# Side-chain swaps in a minibinder against a Spirosoma histidine kinase

The target was a histidine kinase from Spirosoma, possibly a single domain of it.

Target sequence: MKSFHDQVRIKENFKRAKVLVIEDNDDHWLFIKRAMQQCLSEITPIRAVCPQEALTFLHEWQHQEWEIPKVIIQDLYLPNRTAGWQLLRQIKQMPIPFCQVPVIMLSSSNDSNDIMEAYAFGASSYLVKPITFDGWLTYFLELRTYWWETVSLPPLHYVL

Starting binder sequence: HIEKYWFLRSDNLDVMISLTEDGLFVEVLDNRRGEPAERFKLRPGFRADIRRAFRTIAELNKIIRDGTVEDARRILERENFRQLPPRRR

The predicted pose of the binder on its target:
Amino acid sequence: MKSFHDQVRIKENFKRAKVLVIEDNDDHWLFIKRAMQQCLSEITPIRAVCPQEALTFLHEWQHQEWEIPKVIIQDLYLPNRTAGWQLLRQIKQMPIPFCQVPVIMLSSSNDSNDIMEAYAFGASSYLVKPITFDGWLTYFLELRTYWWETVSLPPLHYVL
Amino acid sequence: HIEKYWFLRSDNLDVMISLTEDGLFVEVLDNRRGEPAERFKLRPGFRADIRRAFRTIAELNKIIRDGTVEDARRILERENFRQLPPRRR
């Protein structure tokens, strides 16, 4: 059972939480947005519809307002694998601390080659896209439990 | 069901944790040696779920930079994993 001080600190950590979601499919975005609104109501996800828009947001945050996303959720097909892997590599080539932001890859693929390439290119995790809205709710409730309420991801990821 | 994979990386050890329909798995690679990754599976009778995956991640993270594969085996045995035979094609 968490103390009152721990609960206050957890809630204060959420007030500046920024999550970048890179997803070009409007229907998938709608599921993600709705599930996040229900499970992670403290944040407003920021959508990029393509790699160029994602990089534009990241560069603006780096130069004009120093606001680091807590996590990047990136689709693999943007619109194809080549573009998705290229974006991941570009993110991981950004200056510290942006190269250290955890990237969760999303894909409809469970192909082991894609999972191993996500690992090789520096993703923090790989999620096979749920088919149902309940699947998205389950995922974001689990993410909240691990990440927002128990504090840190593994130390090879983004550090404040 | 949702398949999830987590990757812990260092100059010393790499670890992949996999939660799949077949159970909860861990692979440990010593980056300083040329030996194959050691593989582990959660023993039957224990629930393979996200809470156990995160607990296992937290314990392995304590030794990833400075520990040995033997340290990882001890942790995984304590967490109710058993070692699997080496991969075959």

Every structure and every effect on binding described here was predicted by computation, and none was measured.

(1) The first variant carried p.Phe7Pro in the binder's first strand, where Phe7 had lain against target Ile115, Ala118, Tyr119, Ser125 and Tyr126 and formed a backbone hydrogen bond with Ser124. Predicted binding was weaker than for the starting design, which remained the current lead. The model could not place the variant with confidence. Proline lacks both an aromatic ring and a backbone NH, so it probably compromised packing and strand pairing together.

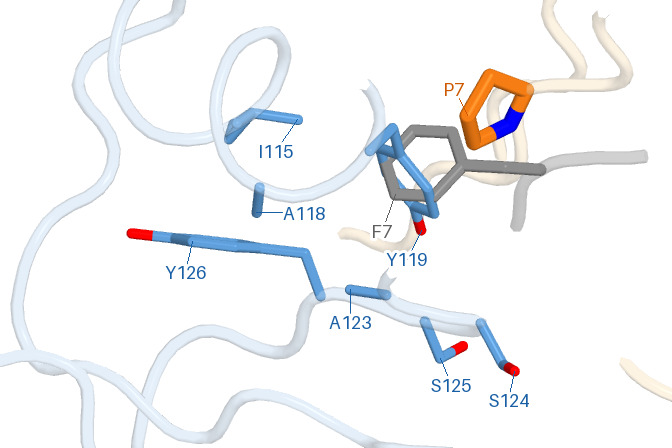
The p.Phe7Pro site near target Ile115, Tyr119 and Tyr126, with the old side chain in gray, the new one in orange and target residues in blue. These views use one predicted model apiece and draw its polar contacts as dashes; the text goes by what most predictions agree on, which may be fewer bonds.

(2) The swap p.Ile50Arg changed a residue in the binder's first helix that had rested on target Glu142. The variant was a poorer predicted binder and was set aside. No reliable arrangement of the complex emerged. Although arginine could in principle pair with glutamate, this position apparently suited a compact, nonpolar side chain better.

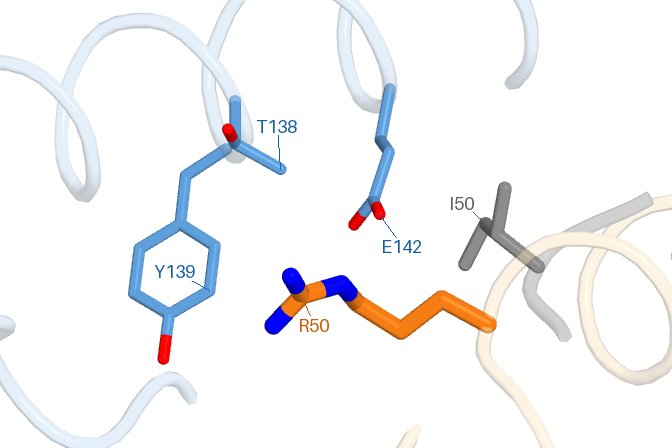
The p.Ile50Arg site with target Thr138, Tyr139 and Glu142.

(3) Here p.Tyr5Asn, p.Ser10Ile and p.Ile50Arg were combined. Binder Tyr5 had touched target Ile115 and Tyr126 and paired with the latter's backbone, loop residue Ser10 had no steady partner, and Ile50 had met target Glu142. The result was a predicted loss, and none of the swaps was kept. The binding geometry was uncertain. Because p.Ile50Arg had been unfavorable alone, no cost could be assigned to the other two.

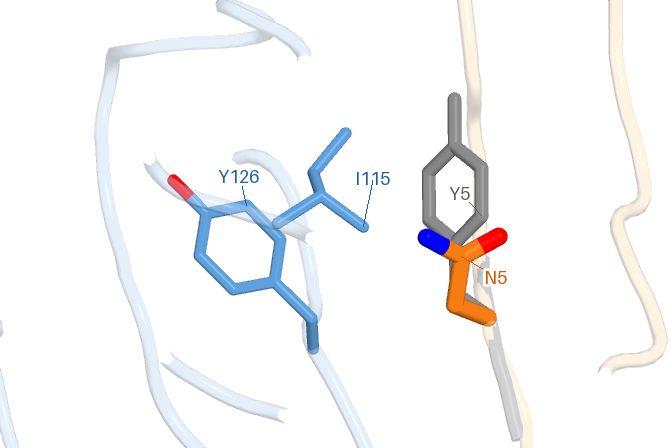
The p.Tyr5Asn site, overlaid on the earlier design's pose, with target Ile115 and Tyr126.

(4) The swap p.Tyr5Phe removed the hydroxyl from the first-strand ring that had lain against target Ile115 and Tyr126. Predicted binding was essentially unchanged, and the current lead kept its tyrosine. Phenylalanine preserved the same packing and the backbone hydrogen bond to Tyr126, suggesting that the hydroxyl contributed little.

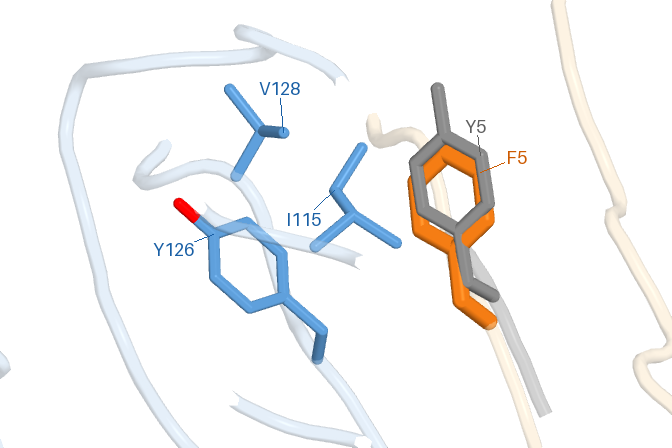
The p.Tyr5Phe site with target Ile115, Tyr126 and Val128.

(5) With p.Ile50Leu, the helix residue resting on target Glu142 was exchanged for its isomer. The modelled interface improved, and this variant became the current lead. Leu50 still touched Glu142, but the binder shifted: its Phe54 now also reached Glu142, while its Ile2 left target Gly135. Leucine branches farther from the backbone and generally suits helices better, which may have let this helix settle more comfortably.

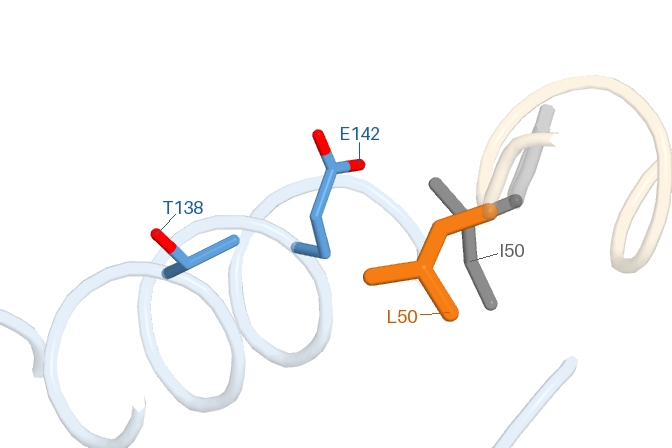
The p.Ile50Leu site with target Thr138 and Glu142.

(6) The swap p.Phe7Met replaced the ring that, in the current lead, sat among target Ile115, Ala118, Tyr119, Ala123, Ser125 and Tyr126. By the model, the variant was far less likely to bind, and it was dropped. Its contacts could not be assigned reliably. Methionine is nonpolar but flexible, so the site probably needed the broad, rigid shape of the ring as well as its hydrophobicity.

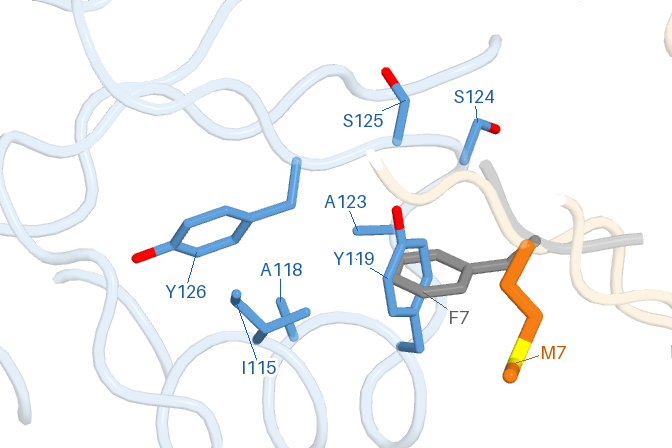
The p.Phe7Met site with target Ile115, Ala118, Tyr119 and Tyr126.

(7) This variant joined p.Trp6Ile, p.Phe7Pro and p.Asn61Arg. On the binder's strand, Trp6 had touched target Ser125 and Phe7 had occupied the patch around target Tyr119; on its helix, Asn61 had only grazed target Leu153. A large predicted loss followed, leaving the current lead in place. The model found no convincing pose. Proline at position 7, already unfavorable alone, was a plausible cause, although the other swaps may have contributed.

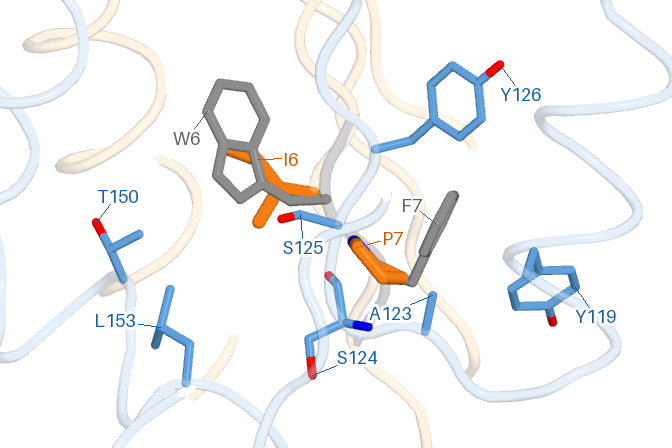
The p.Phe7Pro and p.Trp6Ile sites, overlaid on the earlier design's pose, with target Tyr119, Ser124, Ser125 and Tyr126.

(8) The swap p.Arg9Glu reversed a charge on the first strand. Arg9 had hydrogen-bonded to the backbone of target Tyr119 and Ala123 and leaned on Tyr119 and Gly122. Predicted binding was much weaker, so arginine stayed. No dependable complex was obtained. Arginine can donate hydrogen bonds to backbone carbonyls and a glutamate carboxylate cannot, which probably accounted for much of the difference.

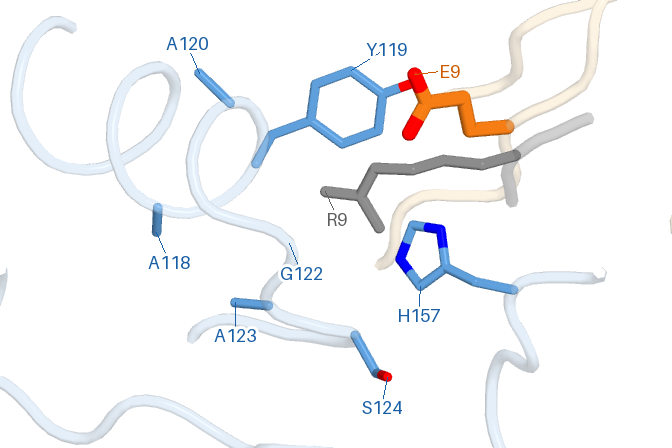
The p.Arg9Glu site with target Tyr119, Gly122 and Ala123.

(9) In p.Phe54Lys, the residue replaced was a helix aromatic that had lain against target Glu142 and Tyr146. The modelled interface deteriorated sharply, and the swap was discarded. The binder's placement was unresolved. Any attraction between lysine and Glu142 seemingly failed to make up for the ring's lost packing surface.

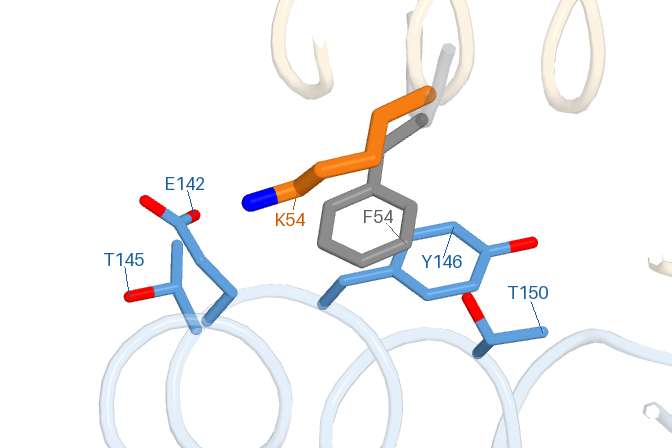
The p.Phe54Lys site with target Glu142 and Tyr146.

(10) The swaps p.Glu3Asp, p.Phe7Asp and p.Leu50Lys came together. Binder Glu3 had touched target Asn110 and Val128 and paired with the Val128 backbone, Phe7 had covered the patch around target Tyr119, and Leu50 had met target Glu142. This was a far poorer predicted binder and was not carried forward. It had no well-defined pose. Placing charges at two nonpolar contact positions was probably costly, but the individual effects could not be separated.

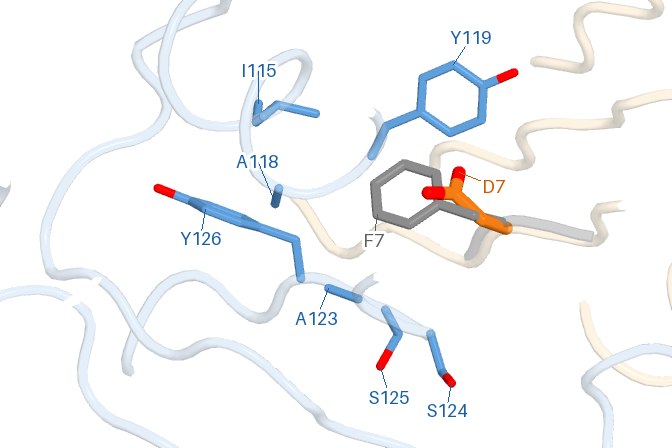
The p.Phe7Asp site, overlaid on the earlier design's pose, with target Ile115, Ala118, Tyr119 and Tyr126.

(11) The swap p.Ile64Val shortened a binder loop residue that had made no lasting contact with the target. By the model, the variant was about as likely to bind as the current lead, which was retained. Valine also found no steady partner, consistent with a position outside the interface.

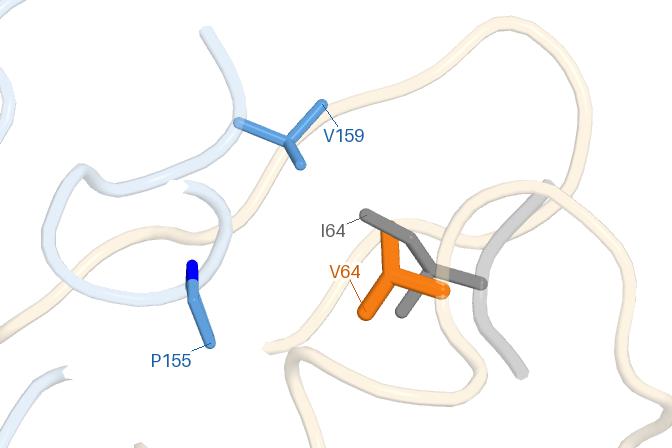
The p.Ile64Val site with target Pro155 and Val159.

(12) This variant combined p.Arg33Ser in a loop with p.Ile57Ala and p.Asn61Glu in the first helix. Neither Arg33 nor Ile57 had engaged the target steadily, and Asn61 had merely brushed target Leu153. Predicted binding was stronger, and all three swaps entered the current lead. None of the new residues made a steady contact. Elsewhere, binder Ile2 reached target Thr138, binder Glu3 and Lys4 gained hydrogen bonds to target Asn110 and Ser125, respectively, and binder Trp6 lost its contact with Ser125. These indirect changes did not reveal which swap had helped, or why.

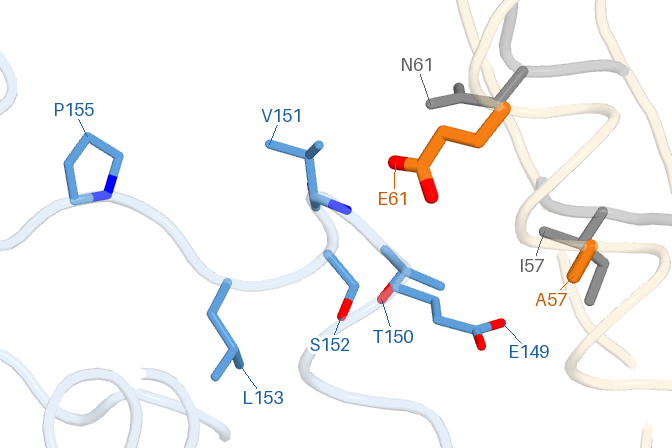
The p.Asn61Glu and p.Ile57Ala sites with target Glu149, Thr150 and Leu153.

(13) With p.Arg9Phe, an aromatic ring replaced the strand residue that had hydrogen-bonded to the backbone of target Tyr119 and Ala123. The predicted loss was large, and the current lead stood. The model gave no trustworthy placement. Like glutamate, phenylalanine has no side-chain donor, which strengthened the inference that those hydrogen bonds mattered and that packing alone could not replace them.

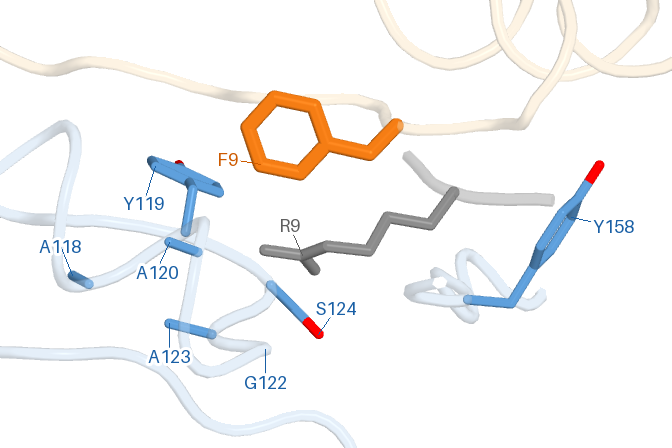
The p.Arg9Phe site with target Tyr119, Gly122 and Ala123.

(14) The swap p.Phe7Thr put a small, polar side chain where the ring had contacted target Ile115, Ala118, Tyr119 and Ser124 through Tyr126. The variant was a much poorer predicted binder and was set aside. Its position on the target remained uncertain. Threonine is well suited to strands, so the result pointed to lost nonpolar bulk more than to a disturbed backbone.

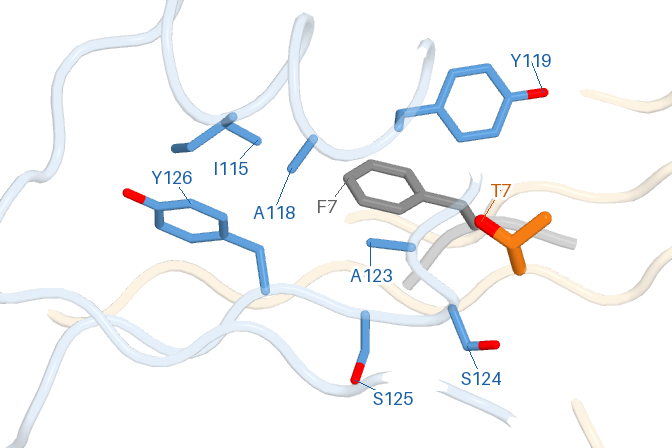
The p.Phe7Thr site with target Ile115, Tyr119, Ser124 and Tyr126.

(15) The swap p.Lys4Leu changed a first-strand residue that had hydrogen-bonded to target Ser125 and lain against Leu127 and Tyr139. The modelled interface improved greatly, and the variant became the current lead. Leu4 kept only the Leu127 contact, but binder Tyr5 gained a backbone hydrogen bond to target Ser125, and binder Trp6 settled against target Ser125 and Leu143. Leucine probably avoided the cost of partly burying a charge and let the neighboring residues fit more closely.

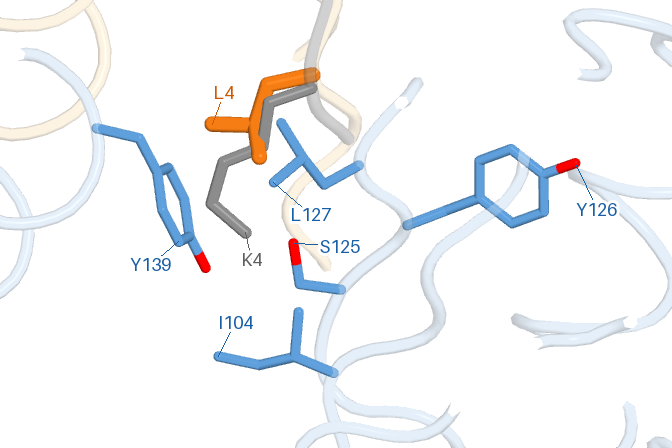
The p.Lys4Leu site with target Ser125, Leu127 and Tyr139.

The best design overall was variant 15, a far better predicted binder than the start. It carried p.Lys4Leu, p.Arg33Ser, p.Ile50Leu, p.Ile57Ala and p.Asn61Glu.

Final binder sequence: HIELYWFLRSDNLDVMISLTEDGLFVEVLDNRSGEPAERFKLRPGFRADLRRAFRTAAELEKIIRDGTVEDARRILERENFRQLPPRRR

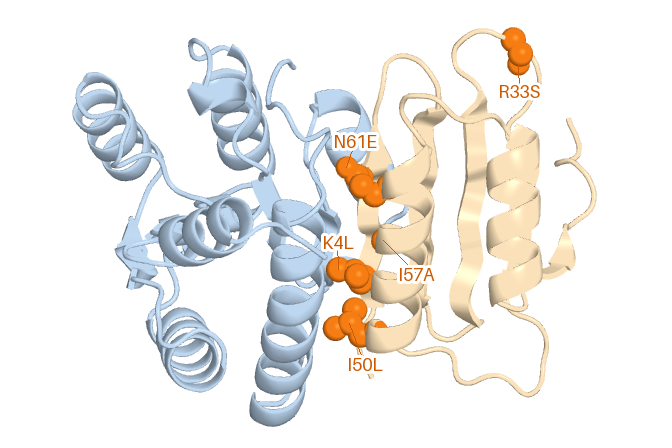
The whole final complex, with the target in pale blue, the binder in pale orange and side chains that differ from the start as orange spheres.

Against this target, the predictions favored a binder strand whose positions 3, 5 and 7 paired with the backbone of target Val128, Tyr126 and Ser124. Along that strand, they preferred leucine to lysine at position 4, beside target Leu127, and accepted either tyrosine or phenylalanine at position 5. They strongly favored phenylalanine at position 7, against target Ile115, Ala118 and Tyr119, and arginine at position 9, bonded to the target backbone. Binder Trp6 met target Leu143 and Tyr146, and binder Asp14 hydrogen-bonded to target Tyr119, though neither was tested alone.

On the binder's helix, the predictions favored nonpolar packing, with Leu50 against target Thr138, Tyr139 and Glu142, and Phe54 against target Glu142, Leu143 and Tyr146. In the final model, binder Arg51 supplied a salt bridge to Glu142, and binder Ala57 and Ala58 lay against Tyr146. The changes to avoid, by the model, were positive charges at positions 50 and 54, loss of the ring at position 7, and side chains unable to donate hydrogen bonds at position 9.